Fitting a nanobody to a clostridial helix-turn-helix protein

How does a binder cover greasy side chains while satisfying the polar groups right beside them? That was the problem posed by this site on a DNA-binding helix-turn-helix protein from Clostridia, where aromatic rings lay among amides, lysines and exposed backbone. None of these binders was made or tested, so every structure and outcome is a prediction.

The target sequence: MNDPGKYLKSFRKQLKLGVKAVYAKTGVGDSTIRRIEEGATKYPHASQLKVLANFYGIDLIELYKAYGYLDDEDIKRKTVFFDNSELLTDEAIASIQGLINQLTEKGIQ

The starting nanobody: QVQLQESGGGLVQAGGSLRLSCAASGSTSGIKSRGWYRQAPGKLRELVAAITRSGDTNYADSVKGRFTISRDNAKNTVYLQMNSLKAEDTAVYYCNAVVLLGDRYRKYWGQGTQVTVSS

Predicted complex (target, then binder):
Amino acid sequence: MNDPGKYLKSFRKQLKLGVKAVYAKTGVGDSTIRRIEEGATKYPHASQLKVLANFYGIDLIELYKAYGYLDDEDIKRKTVFFDNSELLTDEAIASIQGLINQLTEKGIQ
Amino acid sequence: QVQLQESGGGLVQAGGSLRLSCAASGSTSGIKSRGWYRQAPGKLRELVAAITRSGDTNYADSVKGRFTISRDNAKNTVYLQMNSLKAEDTAVYYCNAVVLLGDRYRKYWGQGTQVTVSS
């Protein structure tokens, strides 16, 4: 479903939270929450979406993509990710960085 | 730190039934809610059913009267009984667990299990 307001509402419903309870924890007004959830707010403030996503434990990038604030090309141009890169030692990272520098030096200068 | 494992997916004829299971392990004492979502390619996950720690349930309108969420606390397992299955129920089904850590929620997801309903 490409209805990001309904997506947000589903997490609130899963937890059986009223909009007042979310307001109390996030500072996002309950009328604002209802308008976002119903799709009445065409362009919700990104900061409000960030606060709600952080509160619910939602992937913020996926939420922004659902609103059209980001697309896959925006994400691809930001970084290159390698599987298991979090397991690398600091020494391994330095060696890989050195290789990257060598491979890109003549092509970018 | 919660690990979730789904099972029970598969191919079934329209009108048939399946029962999905989701076993939780790890630090499960803090779980506030368990749920089942389903996802079609290129779409956000859709809530199907959820059960809170207190036993309150919630269902998507599209599955009310056909699907039942239940739990076995001794096994740390939640179930989704799916009856009267339709082609539009075809999806990858994910279970989740929601934990309150301080003032924010954290979600844990299983790997997903495919449910395919043939006519």
């Amino acid at each position: 479903m490409n209805d990001p307001g309904k997506y947000l509402k589903s997490f609130r419903k899963q937890l059986k939270l009223g909009v007042k309870a979310v307001y109390a924890k996030t500072g996002v007004g309950d009328s604002t929450i209802r308008r976002i959830e119903e799709g009445a707010t065409k362009y919700p403030h990104a900061s409000q979406l960030k606060v709600l996503a952080n509160f619910y434990g939602i992937d913020l990038i996926e939420l922004y993509k659902a609103y059209g604030y980001l697309d896959d090309e925006d994400i691809k141009r930001k970084t290159v990710f390698f599987d298991n890169s979090e397991l690398l030692t600091d020494e391994a990272i330095a060696s890989i960085q050195g290789l990257i520098n060598q491979l890109t030096e003549k092509g970018i200068q | 730190q919660v690990q979730l494992q789904e099972s029970g997916g598969g191919l079934v004829q329209a009108g048939g039934s399946l029962r999905l299971s989701c076993a939780a392990s790890g630090s499960t004492s803090g779980i506030k809610s368990r749920g089942w979502y389903r996802q079609a390619p290129g779409k956000l996950r859709e809530l199907v059913a959820a059960i809170t720690r207190s036993g309150d349930t919630n269902y998507a309108d599209s599955v009310k009267g056909r699907f039942t969420i239940s739990r076995d606390n001794a096994k740390n397992t939640v179930y989704l009984q799916m009856n009267s299955l339709k082609a539009e129920d075809t999806a990858v089904y994910y279970c989740n667990a929601v934990v309150l850590l301080g003032d924010r929620y954290r979600k844990y997801w299983g790997q997903g299990t495919q449910v395919t309903v043939s006519s």

Residues are numbered sequentially along each chain, not by an antibody scheme. At the start, the binder's Ser33, Tyr37 and Asn96 hydrogen-bonded to target Gln14. Its CDR2 loop met target Lys16, its CDR3 loop lay against target Leu15 and Phe55, and its framework covered target Tyr7 and Phe11.

Variant 1. K107Y, in CDR3, came out ahead of the starting design in the prediction. The lysine had rested on target Phe11 and hydrogen-bonded to the backbone of Tyr56. The tyrosine packed against both residues and bonded to the Phe11 backbone instead, so its ring plausibly suited these aromatic neighbors. This became the current lead.

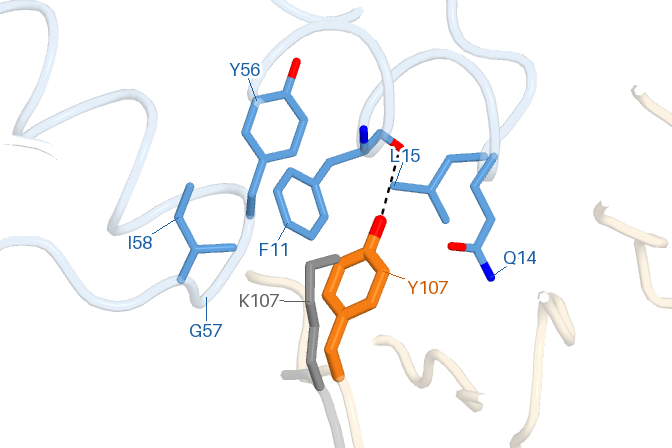
K107Y is shown near target Phe11 and Tyr56, with the old side chain gray, the new one orange and target residues blue. In every panel, a dashed line is a polar contact in that particular model; the description keeps to bonds found in a majority of the models.

Variant 2. With K32E in CDR1 and V98L and Y107A in CDR3, predicted affinity increased. Binder Val98 had reached only target Leu15, whereas leucine also covered Phe11 and Gln14. Binder Ala107 gave up the tyrosine's packing, and position 32 made no lasting contact either way. The leucine's reach may have outweighed that loss, though no change was isolated. All three were carried forward into the current lead.

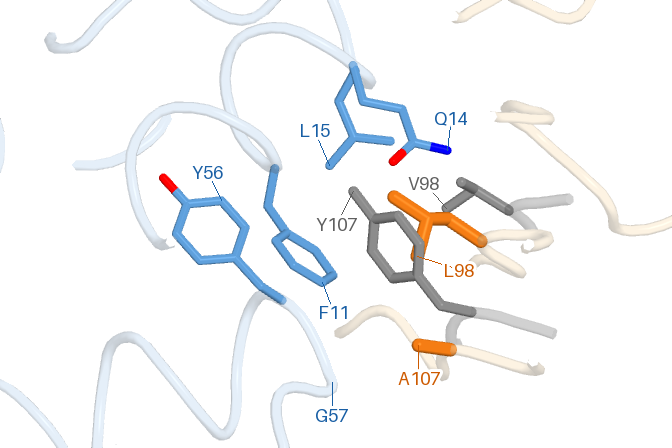
Y107A and V98L are shown with target Phe11, Gln14, Leu15 and Tyr56.

Variant 3. S33G in CDR1, with L98T and A107W in CDR3, was disfavored by the calculation. The tryptophan spread across target Phe11, Gln14, Leu15, Gly57 and Ile58. However, glycine lost the serine's hydrogen bonds to target Gln14, and threonine kept only Leu15. The added packing apparently could not repay those losses.

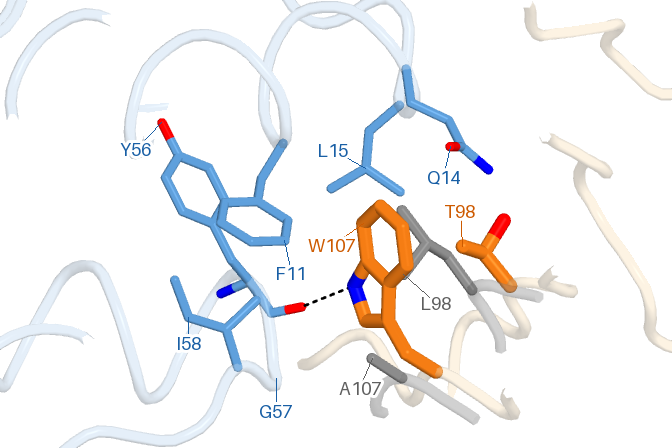
A107W and L98T are shown with target Phe11, Gln14, Leu15 and Ile58.

Variant 4. G35W in CDR1, with R104F and R106K in CDR3, came out far behind in the prediction. In the current lead, binder Gly35 grazed target Gln14, binder Arg104 lay on target Asn54 and Phe55, and binder Arg106 skimmed target Gly57. The variant could not be placed reliably, so crowding by the tryptophan was only a possible cause.

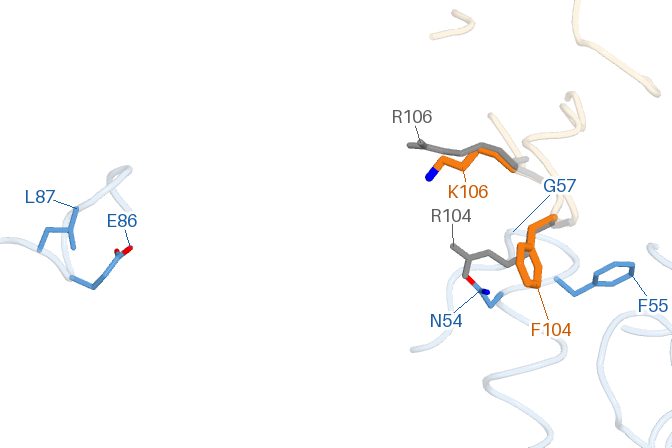
R104F and R106K are shown with target Asn54, Phe55 and Gly57.

Variant 5. T57V and N58S in CDR2, with R106L in CDR3, left predicted affinity about the same. Binder position 57 bonded to target Lys16 through its backbone, which valine could do as well as threonine. The other two positions made little contact before or after. The current lead stayed.

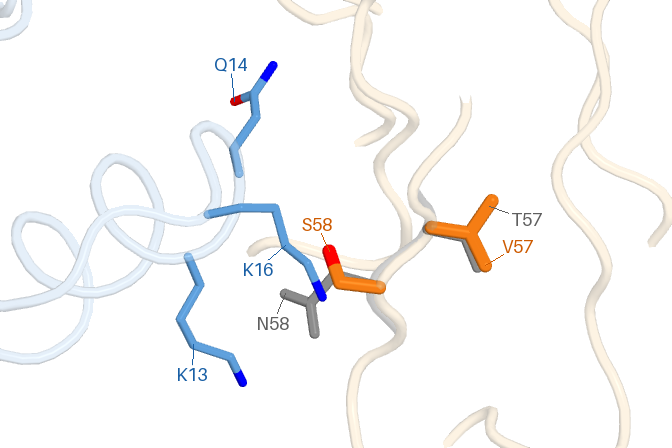
N58S and T57V are shown with target Lys13, Gln14 and Lys16.

Variant 6. S33Y, in CDR1, was predicted to weaken binding greatly. The tyrosine lay against target Gln14 and Leu15 but lost the serine's hydrogen bonds to the Gln14 side chain and backbone. Binder Leu98 also came off target Phe11. A hydroxyl at the far end of a ring probably could not replace one held close to the main chain.

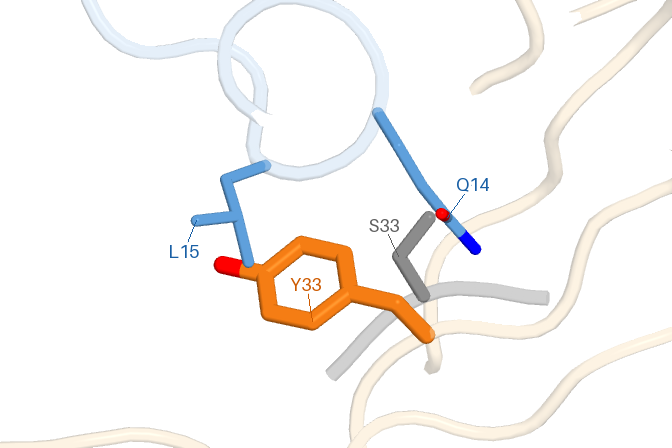
S33Y is shown with target Gln14 and Leu15.

Variant 7. A50N, in CDR2, was predicted to destabilize the complex. The asparagine kept the alanine's packing on target Gln14 and added a hydrogen bond to its backbone, so the contacts did not explain the result. Perhaps taking the amide out of water cost more than the bond returned.

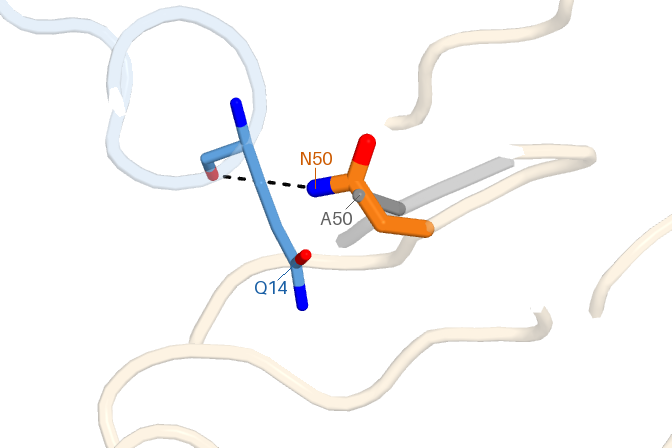
A50N is shown beside target Gln14.

Variant 8. With D56N in CDR2 and N96F and A107F in CDR3, predicted affinity decreased sharply. No dependable arrangement emerged. Binder Asp56 had leaned on target Lys16, and binder Ala107 had only brushed the surface. Phenylalanine could not reproduce the hydrogen bond from binder Asn96 to target Gln14, which offered one possible explanation.

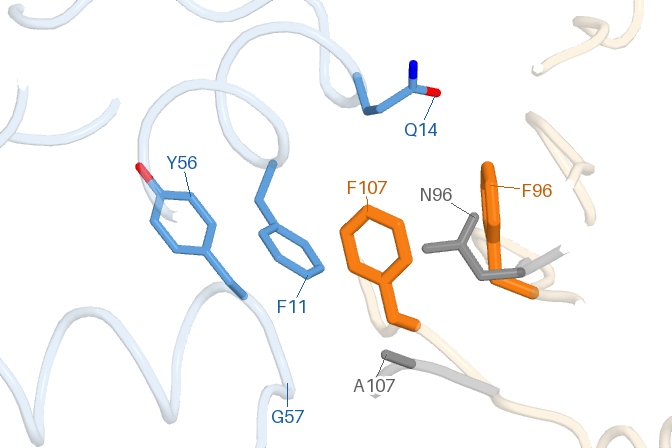
A107F and N96F are shown with target Phe11, Gln14 and Tyr56.

Variant 9. S33Q in CDR1, with Y105L and R106L in CDR3, was strongly disfavored by the calculation. Its position on the target was uncertain. Glutamine may have been too long to copy the serine's bonds to target Gln14, and leucine lacked the ring that binder Tyr105 had laid against target Leu15, Phe55 and Tyr56.

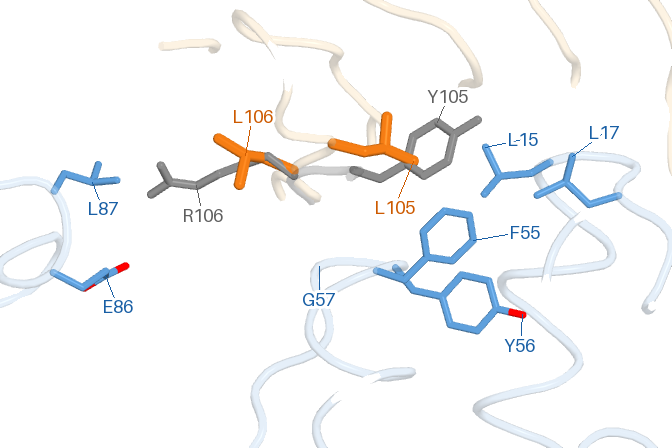
Y105L and R106L are shown near target Leu15, Phe55 and Tyr56, with the variant laid onto the earlier design's pose.

Variant 10. S33I, N58Q and A107P, one in each CDR, were predicted to destabilize the complex severely. At previously marginal positions, glutamine bonded to the backbone of target Lys13 and Gln14, and proline packed on Phe11 and Gly57. But isoleucine lost the serine's bonds to target Gln14, and CDR2 lost contacts with target Lys16. The resemblance to S33Y suggested that position 33 contributed.

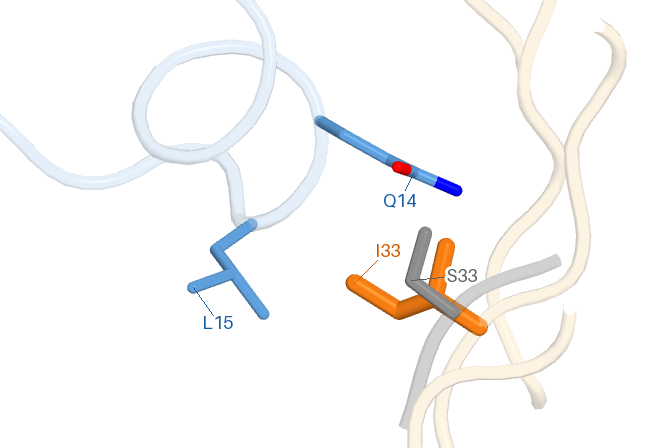
S33I is shown with target Gln14 and Leu15.

Variant 11. T52N in CDR2, with R104Y and Y105M in CDR3, came out behind in the prediction. Methionine preserved the backbone bonds to target Phe55 and Gly57 but stopped packing on Phe55. Binder Tyr104 lacked the arginine's contact with target Asn54, and binder Asn52 scarcely reached target Lys16. Thinner packing at any of these places could have mattered.

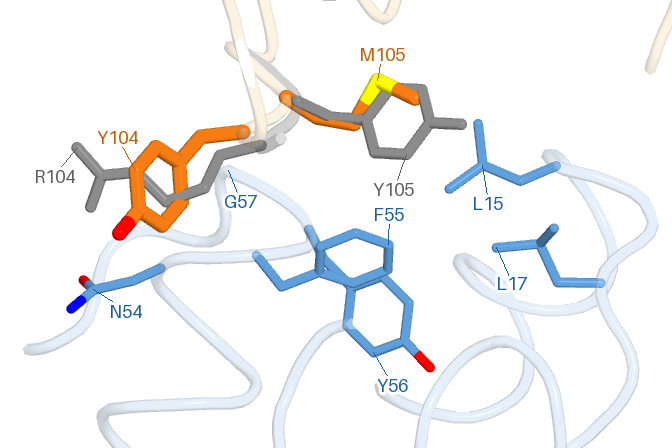
Y105M and R104Y are shown with target Leu15, Asn54, Phe55 and Tyr56.

Variant 12. D103S, R104L and R106S, all in CDR3, came out about level in the prediction. The salt bridge from binder Asp103 to target Lys25 disappeared, while leucine still covered target Phe55 and binder position 106 remained peripheral. The bridge may have been worth little, as is common where water competes for the charges. The current lead was kept.

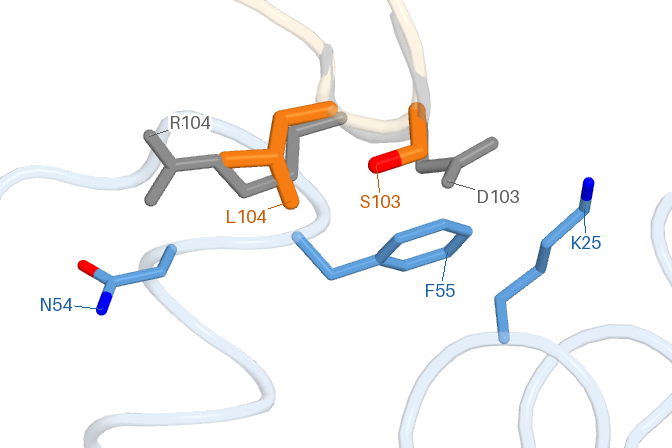
R104L and D103S are shown with target Lys25, Asn54 and Phe55.

Variant 13. G35K, T52G and Y105F, one in each CDR, were predicted to weaken binding greatly. The nanobody sat differently, with its Lys35 just reaching target Leu15 and Phe55 and its Gly52 off the surface. Binder Phe105 met target Lys25, Asn54 and Phe55, without the old backbone pairing. Lysine may not have fitted where glycine had been, but the shift obscured each change's role.

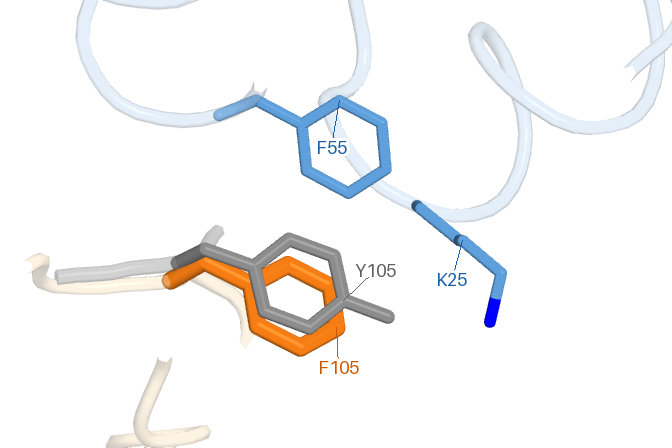
Y105F is shown with target Lys25 and Phe55, with the old binder laid onto the new pose.

Variant 14. With S33E in CDR1 and D103S and Y105N in CDR3, predicted affinity decreased steeply. No trustworthy complex was found. D103S had been tolerated in variant 12, so suspicion fell on placing a longer, charged side chain beside target Gln14 and a small polar one against target Leu15 and Phe55.

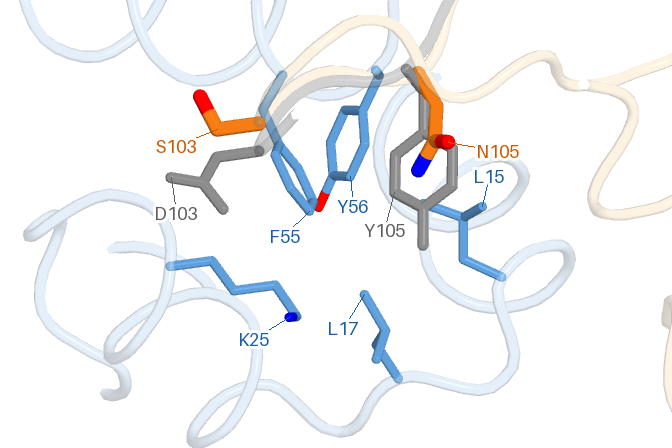
Y105N and D103S are shown with target Leu15, Lys25 and Phe55.

Variant 15. L98G, in CDR3, came out far behind in the prediction. The leucine had spanned target Phe11, Gln14 and Leu15, whereas glycine hardly reached Gln14. Removing the side chain probably left a gap over nonpolar surface, and a new backbone bond between binder Ala107 and target Gly57 did not make up for it.

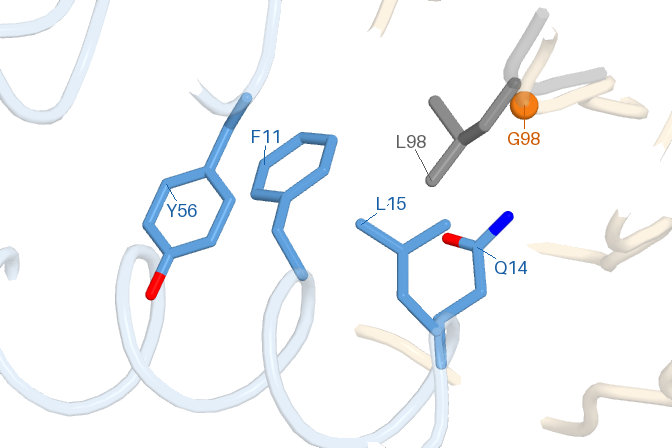
L98G is shown with target Phe11, Gln14 and Leu15.

Variant 16. L98F, in CDR3, was neither favored nor disfavored by the calculation. The ring kept the leucine's partners and added target Tyr56, while contacts elsewhere with target Lys16, Asn54 and Glu62 slipped. Either large hydrophobic side chain seemed adequate, and the current lead retained leucine.

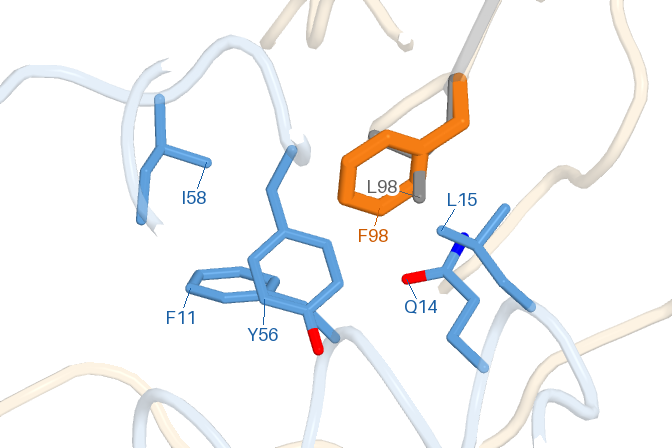
L98F is shown with target Phe11, Gln14, Leu15 and Tyr56.

Variant 17. G35I, in CDR1, was strongly disfavored by the calculation. The glycine had made only glancing contact with target Gln14, yet with isoleucine the binder found no convincing placement. Glycine probably mattered for the room it left or the backbone shape it allowed, which also fitted the variants carrying tryptophan and lysine here.

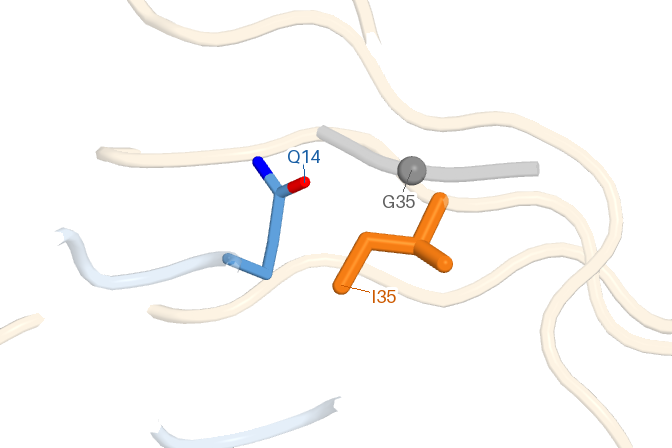
G35I is shown beside target Gln14.

Variant 18. R34I and G35D in CDR1, with Y105W in CDR3, were predicted to destabilize the complex severely. Binder Arg34 and Gly35 had only skirted target Gln14, while binder Tyr105 had nestled against target Leu15, Phe55 and Tyr56. The new contacts could not be established. Given G35I, losing the glycine might have been enough.

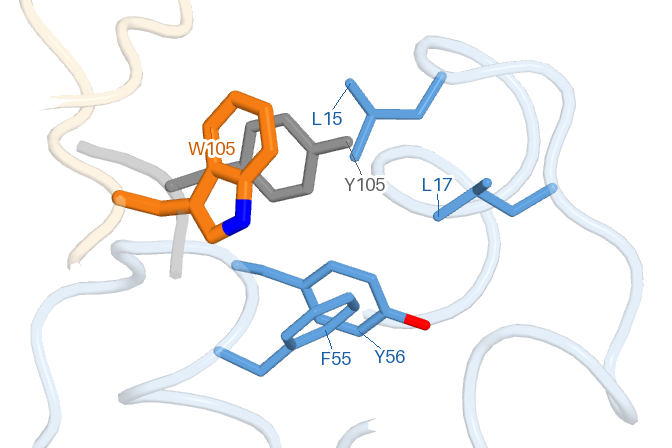
Y105W is shown near target Leu15, Phe55 and Tyr56, with the variant laid onto the earlier design's pose.

Variant 19. N58G, in CDR2, left predicted affinity essentially unchanged. The asparagine had lightly touched target Lys13 and Gln14, and glycine just brushed Lys16. As in variant 5, this side chain appeared dispensable, and the current lead stood.

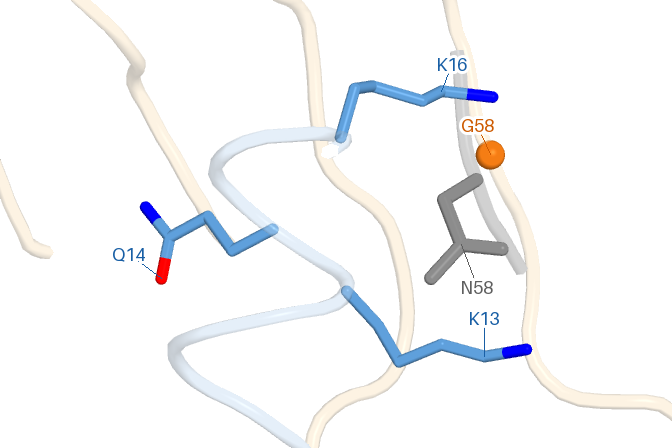
N58G is shown with target Lys13, Gln14 and Lys16.

The best design overall was variant 2, which differed from the start by K32E, V98L and K107A. It came out far ahead of the start in the prediction, and its interface was modelled with confidence.

The final sequence: QVQLQESGGGLVQAGGSLRLSCAASGSTSGIESRGWYRQAPGKLRELVAAITRSGDTNYADSVKGRFTISRDNAKNTVYLQMNSLKAEDTAVYYCNALVLLGDRYRAYWGQGTQVTVSS

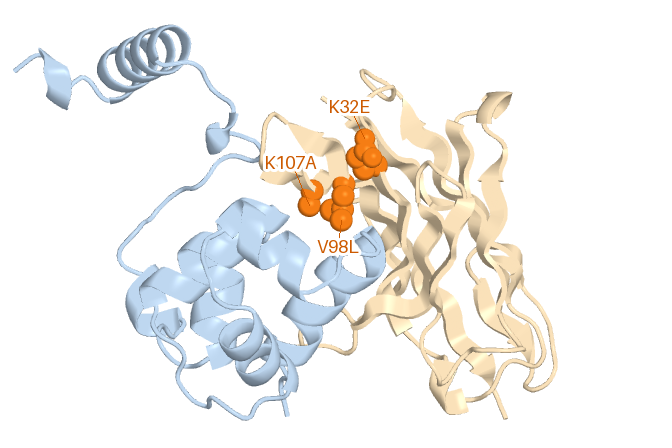
The whole final complex is shown with the target pale blue, the binder pale orange and the side chains that differ from the start as orange spheres.

So what did this target want? The predictions favored a close-fitting polar surround for target Gln14, with hydrogen bonds from binder Ser33, Tyr37 and Asn96, alanine at 50 and glycine at 35. Beside it, they favored leucine or phenylalanine at binder position 98, covering target Phe11 and Leu15. Binder Tyr105 combined packing with backbone bonds to target Phe55 and Gly57, and every variant replacing it fell behind, although it was never changed alone.

The binder's framework residues Leu44, Leu47 and Trp109 supplied further packing but were never varied, and CDR2 held target Lys16. Binder positions 57, 58, 103, 104 and 106 tolerated substitution. At 107, tyrosine was favored over lysine, yet alanine served in the best design.

The predictions argued against larger residues at binder position 33, any of the tested side chains at 35, asparagine at 50 and stripping away the bulk at 98. They favored preserving both the hydrogen bonds to target Gln14 and the hydrophobic cover beside it over collecting new contacts at their expense.